The nanobody covered a surface of its target made up of an extended stretch near the N terminus, a short β-strand with the loop leading into it, and a neighbouring helix. The target was an iron-sulfur cluster assembly accessory protein from Nitrospiraceae, possibly a single domain of it. All structures and effects on binding described here were computed, and none was measured.

Target sequence: MDSTETTVTPVITLSEAAAKEVKRLINVQGITEGGLRIGVKGGGCSGLSYTVNFDEKISQYDSVFEIDGIKVIVDAKSAIYLQGTQLDFSKDLTGGAFRFVNPNAQKTCGCGESFSA

Starting nanobody sequence: QVQLVESGGGLVQAGGSLRLSCAASGFTYPIKATWWYRQAPGKEREWVAAILSIDDETWYADSVKGRFTISRDNAKNTVYLQMNSLKPEDTAVYYCNVLSKARPYYHGFYWGQGTQVTVSA

Co-folded model of the target and the binder:
């Protein structure tokens, strides 16, 4: 098979709502360096937890993506688990929260998702 | 022009071995990591193995530990997946997935077109 061009994909996608909220936070908090760090932590009985933070530091183990005009920082190990997911933001009954939509996130005991933003 | 070419797939009997290759060419920026994924018909793509270029650290999915080995030949810009003790459950299209910069300061994932592996009982 002749593979003359290779498809380039981002680590995650952002919903319209999530991108708007991230940009709002960047502006309100005056974030000028670094970007949105997204990661996955292992812990506890069987669960992986998603993390979302703003971070100013980028290490040699990190990859940096531009998604909807937002700089997104992901370490190489976390990227394994993040591919195919979407970051969403909901303002429904509780005032607002980021969440990841990941079809494979429920293969473990279902320890909740966590955010720190 | 960036190219990723997987090769080495084919038909093999259960218990047999195959070695897949992912040859990379045309990259302006160093490759940072390489993954193998696989996808059986009607199933979701699943991760198989990974290797980092910085220190050659490797990881494997539980379903292939002890049977598959990922390795890298930096001089040939090629990553290998040695698959031993193959089972019918290993039947899938195997894809090479590479992390490198797509432009200054920003990374992207590059995907190959895949190579078919079929393991008969």

Residues were numbered sequentially along each chain, not by an antibody scheme. In the starting model, the binder's CDR3 lay against the target's Thr6 to Val11 and Ser63 to Glu66. Framework and CDR1 side chains met the helix around target Ile80, and CDR2 reached target Gln60, Tyr61 and Lys77. Every change was made in the binder, and each mutant was compared with the template, meaning the best design up to that point.

The first mutant combined Ile54Glu in CDR2 with His107Ile in CDR3, and it scored far below the template. Ile54 had packed against target Gln60 and Tyr61. His107 had rested on target Ser63 and Phe65 and had hydrogen-bonded to the backbone of target Val64, in part through its own main chain. The mutant could not be placed reliably on the target. It put a charge at a packing site and removed a polar ring beside a strand, but this comparison could not apportion the loss between the two.

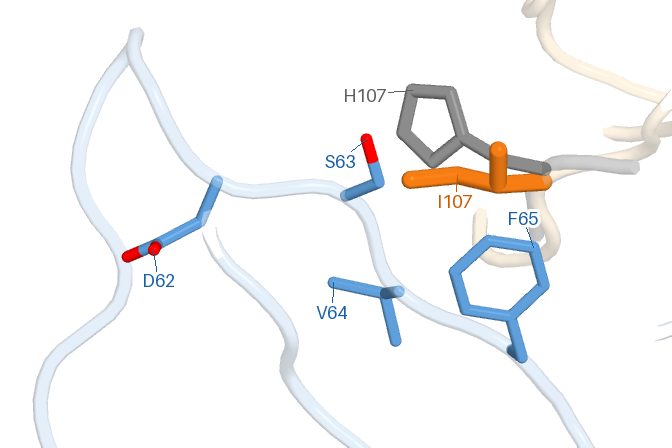
His107Ile laid onto the template's pose near target Asp62, Ser63, Val64 and Phe65, with the old side chain gray, the new one orange and the target's residues blue. These views use one predicted model apiece and draw its polar contacts as dashes; the description keeps to bonds found in a majority of the models.

Tyr110Phe, in CDR3, left predicted binding essentially unchanged. Phenylalanine packed against target Thr6 and Val8 just as tyrosine had, and binder Ala50 picked up a contact with target Ile80. The hydroxyl group therefore appeared to contribute little. With no clear gain, the template was retained.

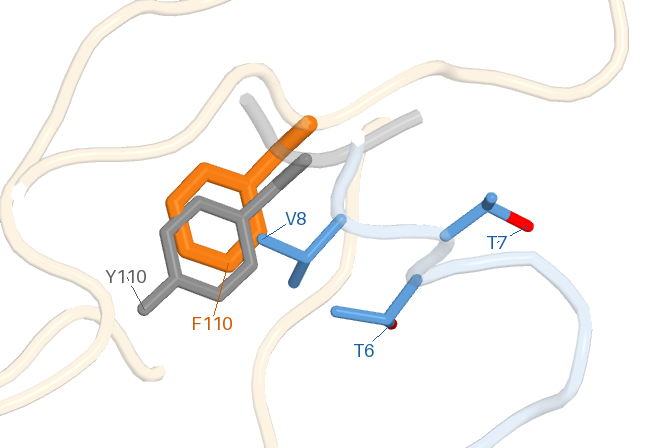
Tyr110Phe beside target Thr6, Thr7 and Val8.

With Phe109His, also in CDR3, predicted binding was sharply reduced. Phe109 had formed a main-chain hydrogen bond with target Thr9, and its ring had lain against target Val11, Phe65 and Gln83. No dependable pose emerged for the histidine mutant. Imidazole is aromatic but polar, and burying its nitrogens in this largely hydrophobic site was probably unfavourable.

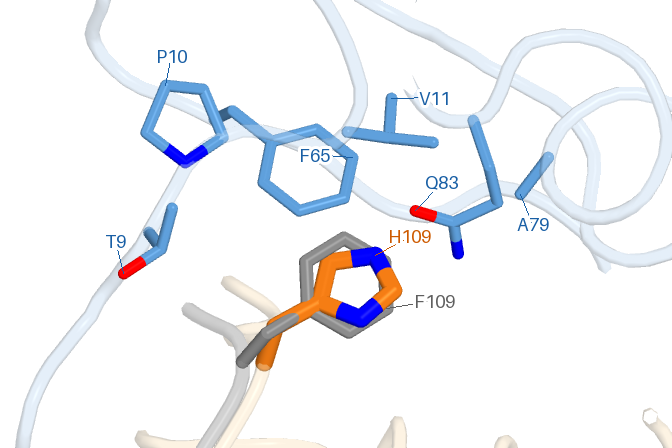
Phe109His among target Thr9, Pro10, Val11, Phe65, Ala79 and Gln83.

The CDR3 mutant Leu99Tyr was much less likely to bind, by the model. Leucine had packed against target Ser63 and Phe65, whereas the tyrosine version yielded no trustworthy arrangement of the two chains. A longer, rigid ring may have been too large for the space that the branched aliphatic side chain filled.

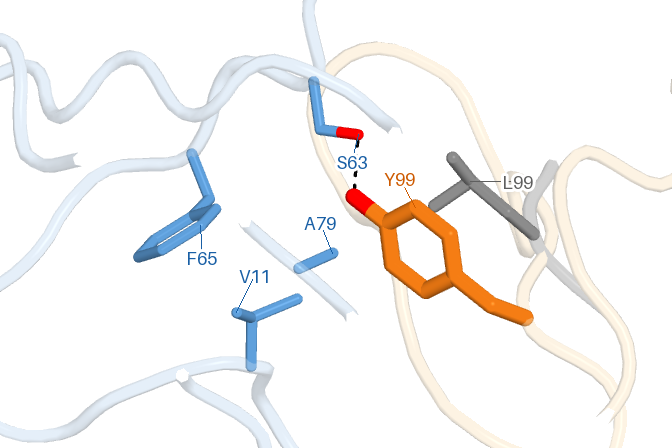
Leu99Tyr near target Val11, Ser63, Phe65 and Ala79.

Tyr110Gly underperformed heavily in silico. The change removed the ring that had covered target Thr6 and Val8, and the position of the binder became uncertain. Glycine also adds backbone flexibility, which may have loosened the stretch of CDR3 running along the target's N-terminal strand. Although the hydroxyl had been dispensable, the side chain as a whole apparently was not.

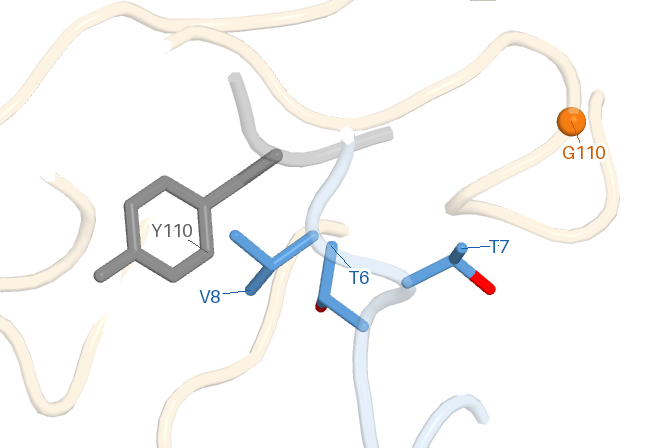
Tyr110Gly, overlaid on the template's pose, with target Thr6, Thr7 and Val8.

His107Val scored far below the template. The contacts that histidine had made with target Ser63, Val64 and Phe65 gave way to a poorly defined complex. Valine keeps the main-chain groups needed for strand pairing, but its side chain is short and cannot donate a hydrogen bond. Losing the side-chain bond to the backbone of target Val64 was a plausible cause.

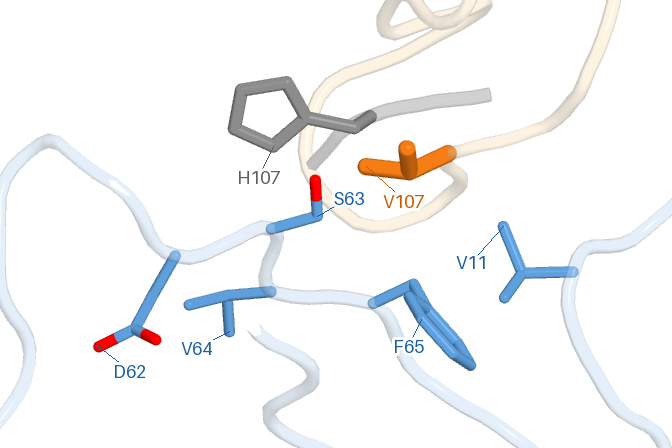
His107Val with target Val11, Asp62, Ser63, Val64 and Phe65.

For His107Leu, predicted binding was likewise greatly reduced. Leucine is closer to histidine in size and, unlike valine, is not branched at the β-carbon, yet the model again failed to settle on a pose. Hydrophobic bulk next to target Ser63 and Phe65 did not seem to substitute for a flat ring able to hydrogen-bond to the edge of the strand.

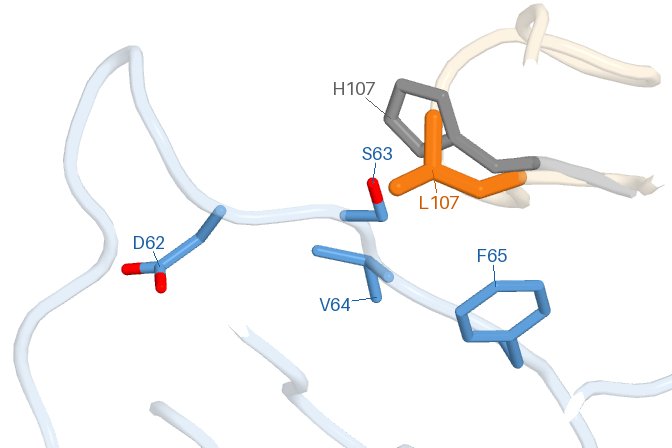
His107Leu superimposed on the template's pose, alongside target Asp62, Ser63, Val64 and Phe65.

Leu99Phe made the binder far less likely to bind, by the model. As with tyrosine, no reliable interface replaced the packing of leucine on target Ser63 and Phe65. Phenylalanine has no hydroxyl, so the shared outcome pointed to the size or shape of the ring, more than to polarity, as the difficulty at this position.

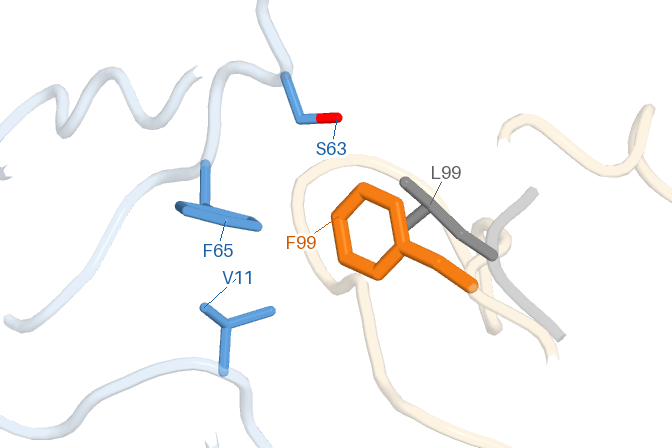
Leu99Phe next to target Val11, Ser63 and Phe65.

His107Ile, this time made alone, underperformed the template by a wide margin in silico. The histidine's contacts with target Ser63 to Phe65 could not be traced in the mutant, whose placement was unresolved. This change was thus sufficient to account for the first mutant's result, leaving the effect of Ile54Glu unknown. Valine, leucine and isoleucine had now behaved alike, supporting a specific role for the imidazole.

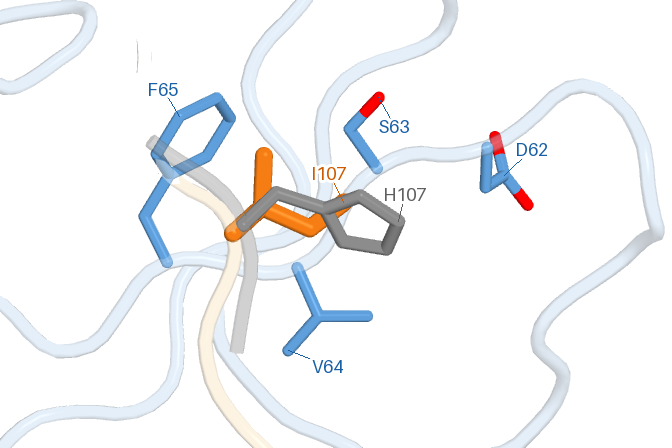
His107Ile placed on the template's pose against target Asp62, Ser63, Val64 and Phe65.

The CDR3 double mutant Arg103His and Tyr106Asn scored below the template. Arg103 had packed against target Glu66 and formed a salt bridge with it, while Tyr106 had spanned target Val64, Phe65 and Glu66. The mutant's pose was too uncertain to assign new contacts. Histidine is shorter than arginine and mostly uncharged at neutral pH, and asparagine offers much less surface than tyrosine, so either change or both could have been responsible.

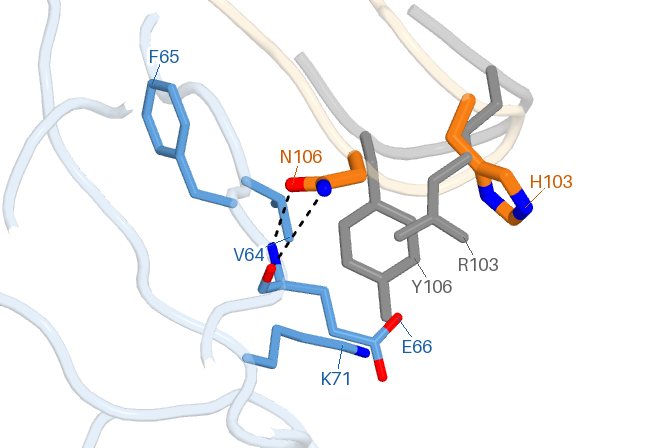
Arg103His and Tyr106Asn facing target Val64, Phe65, Glu66 and Lys71.

Ala102Ile, in CDR3, scored far above the template. Alanine had made no consistent contact with the target, and isoleucine only grazed target Val8. Two hydrogen bonds appeared in the binder's framework, from Tyr37 to the backbone of target Ile80 and from Glu44 to the backbone of target Ala105. The marginal local contact did not explain so large a gain. The bigger side chain may have steadied the CDR3 loop or adjusted how the whole binder sat. This mutant became the template.

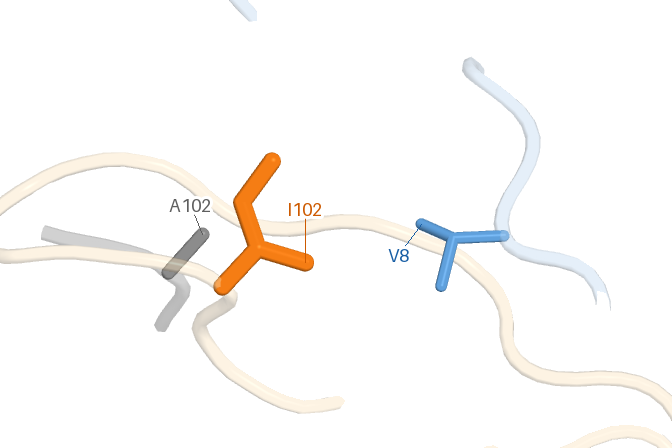
Ala102Ile near target Val8.

When Ile102Leu and Phe109Leu were introduced together, predicted binding was improved again. Leu102 packed properly against target Val8, which isoleucine had only brushed. Leu109 kept the main-chain hydrogen bond to target Thr9 and the contact with target Val11, but not the ring's packing on target Phe65 and Gln83. Elsewhere, binder Tyr37 came to rest on target Gln83, and binder Trp59 both packed against and hydrogen-bonded to target Tyr81. The two recently gained framework hydrogen bonds were lost, as was the packing of binder Glu44 on target Asn104.

Neither change could be credited alone. The result did suggest that position 109 could do without an aromatic ring as long as it stayed hydrophobic, in keeping with the outcome for histidine. Both leucines were carried forward in the new template.

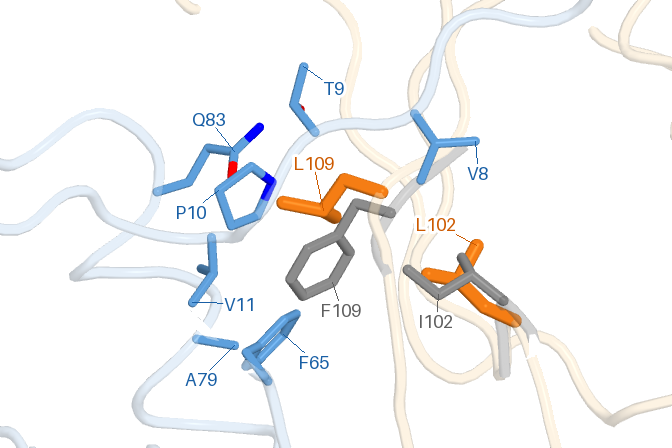
Ile102Leu and Phe109Leu with target Val8, Thr9, Pro10, Val11, Phe65, Ala79 and Gln83.

Gly108Val with Tyr110Leu, both in CDR3, scored about level with the template. Glycine had only skimmed target Val8, Thr9 and Phe65, whereas valine packed on target Val8, and Leu110 maintained the tyrosine's contacts with target Thr6 and Val8. However, binder Leu102 no longer packed on target Val8, and a backbone hydrogen bond between binder Val2 and target Thr6 disappeared. Contacts around this strand seemed to have been exchanged without net benefit, and neither change was kept.

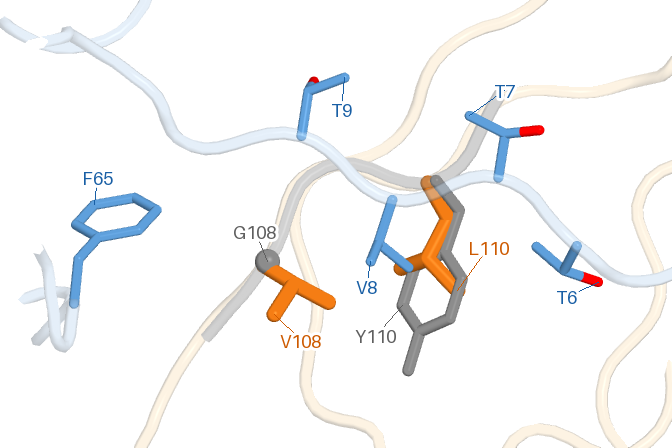
Gly108Val and Tyr110Leu along target Thr6, Thr7, Val8, Thr9 and Phe65.

Trp35Glu, in CDR1, reduced predicted binding drastically. The indole had lain on target Ile80 and Gln83, and with glutamate in its place the model found no convincing complex. The change removed a broad nonpolar surface and set a carboxylate against an isoleucine, where the cost of shedding its water would probably go uncompensated.

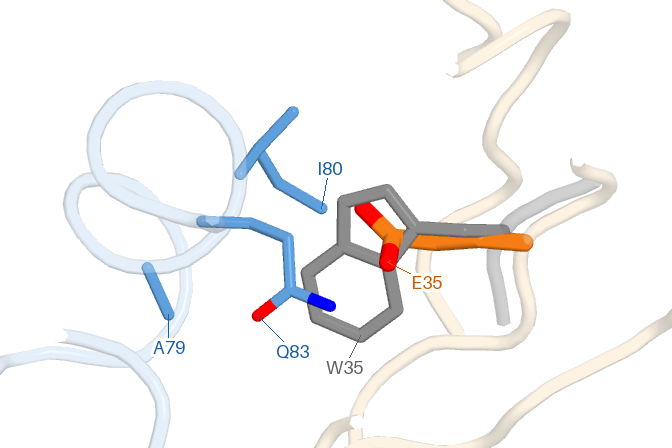
Trp35Glu mapped onto the template's pose beside target Ala79, Ile80 and Gln83.

Tyr110Phe, repeated on the current template, was about as likely to bind as that template, by the model. Packing on target Thr6 and Val8 was again preserved. The hydroxyl thus appeared unimportant in two different backgrounds, and the tyrosine stayed in place.

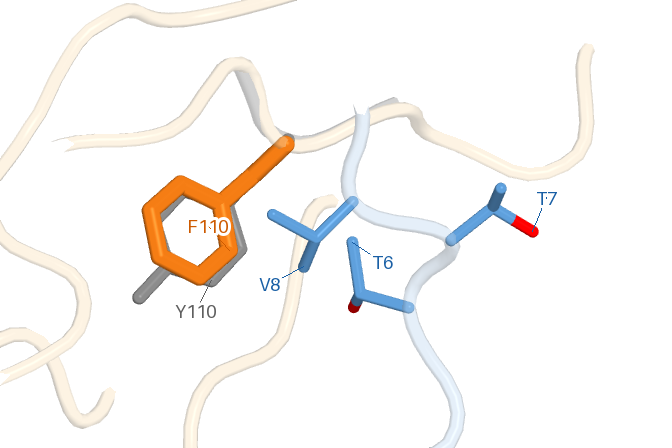
Tyr110Phe against target Thr6, Thr7 and Val8.

Trp35Phe outperformed the template in silico. The smaller ring kept the contact with target Ile80 and gave up the one with target Gln83. Binder Tyr37 recovered its hydrogen bond to the backbone of target Ile80, binder Trp47 packed on that same residue, and binder Ile54 packed on target Gln60. In exchange, binder Leu52 left target Ala76 and binder Trp59 lost its interactions with target Tyr81. Taken with the glutamate result, this suggested that the site needed a nonpolar group, and that a compact ring let its neighbours close in on the helix. The change was adopted into the template.

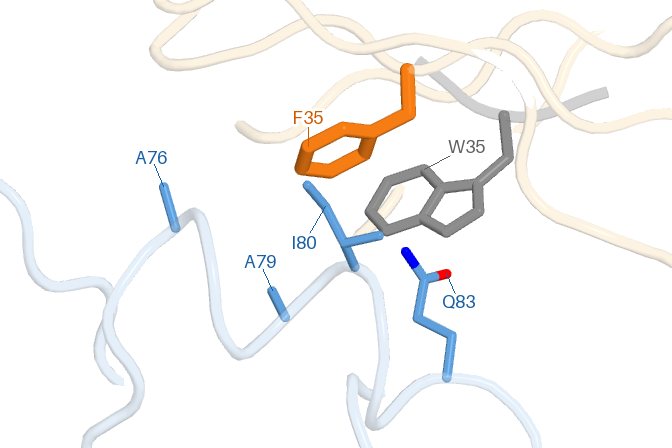
Trp35Phe by target Ala76, Ala79, Ile80 and Gln83.

The mutant pairing Asp55Asn in CDR2 with Arg103Phe in CDR3 was less likely to bind, by the model. Position 55 made only glancing contact with target Tyr61 before and after. At position 103, the salt bridge to target Glu66 was lost, and phenylalanine found no lasting partner. Binder Leu99, Leu109 and Trp111 also lost packing that they made in this template, on target Ser63, Phe65 and Thr9 respectively. The missing charge pair was the more evident explanation and agreed with the earlier Arg103His mutant, although arginine was never replaced on its own.

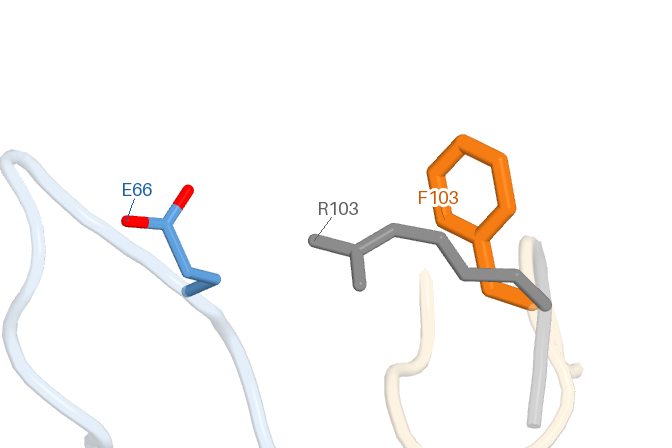
Arg103Phe opposite target Glu66.

Tyr110Leu alone scored far below the template. Leucine still packed on target Val8 but no longer on target Thr6, suggesting that an aromatic ring bridged the two more dependably. That one lost contact hardly explained the size of the drop. The same change had been tolerated alongside Gly108Val, so the valine may have compensated, but the templates also differed at position 35.

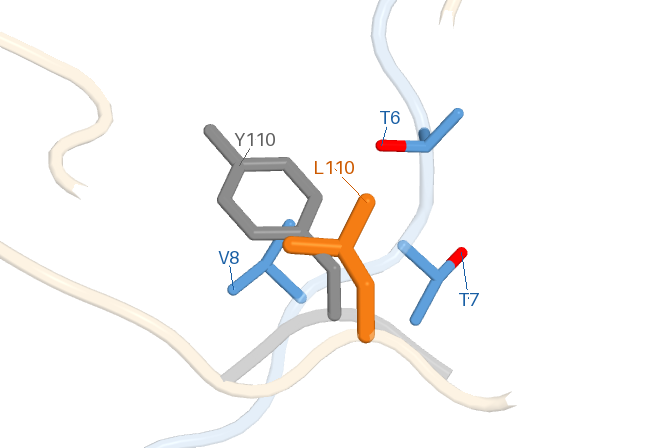
Tyr110Leu adjacent to target Thr6, Thr7 and Val8.

With Tyr106Trp, predicted binding was reduced. Tryptophan retained the tyrosine's contacts with target Val64, Phe65 and Glu66 and extended to target Lys71. Binder Leu52 regained contact with target Ala76, while binder Leu109 lost its packing on target Phe65. The larger ring may have shifted CDR3 at the expense of that hydrophobic contact, though the contacts alone did not settle the cause. The template was not replaced.

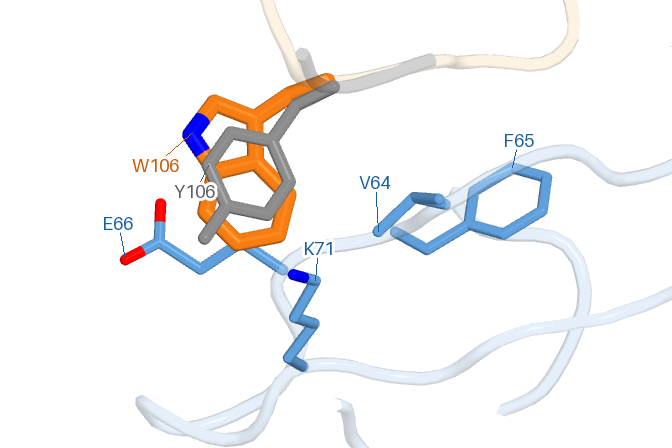
Tyr106Trp over target Val64, Phe65, Glu66 and Lys71.

The best design overall was the template produced by Trp35Phe, which differed from the starting nanobody by Trp35Phe, Ala102Leu and Phe109Leu. It scored far above the start, and its interface was predicted with confidence. In its final model, binder Leu102 packed on target Val8, and binder Leu109 contacted target Val11, Phe65 and Gln83.

Final nanobody sequence: QVQLVESGGGLVQAGGSLRLSCAASGFTYPIKATFWYRQAPGKEREWVAAILSIDDETWYADSVKGRFTISRDNAKNTVYLQMNSLKPEDTAVYYCNVLSKLRPYYHGLYWGQGTQVTVSA

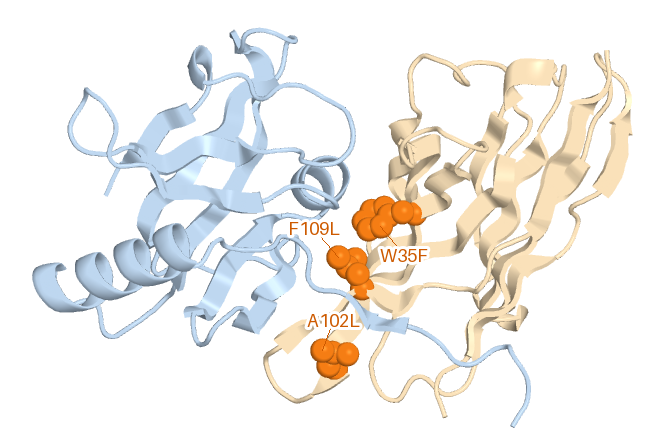
The whole final complex, with the target pale blue, the binder pale orange and the side chains that differ from the start shown as orange spheres.

The predictions favoured a binder that hydrogen-bonded to the backbone of two target strands and covered the nonpolar surface around them with side chains of fitting size. Along target Thr6 to Thr9, the main chains of binder Val2, Leu4, Leu109 and Trp111 supplied the bonds. Target Val8 was best served by an aromatic ring at binder position 110, with or without a hydroxyl, and a large aliphatic residue at 102. Position 109 suited a hydrophobic side chain, leucine or phenylalanine, facing target Val11 and Phe65. Along target Ser63 to Glu66, the model preferred binder His107 for its hydrogen bonding, leucine at 99, tyrosine at 106 and probably a positive charge at 103. On the helix, it favoured phenylalanine over tryptophan at binder position 35 against target Ile80, with binder Trp47 and Trp59 packing nearby and binder Tyr37 and Asn97 hydrogen-bonding to target Gln83, although these last four were never varied.

The predictions disfavoured aliphatic replacements for binder His107, aromatic rings at 99, histidine at 109, a negative charge at 35 and tryptophan at 106. At position 110, they argued against glycine and against leucine as a lone change.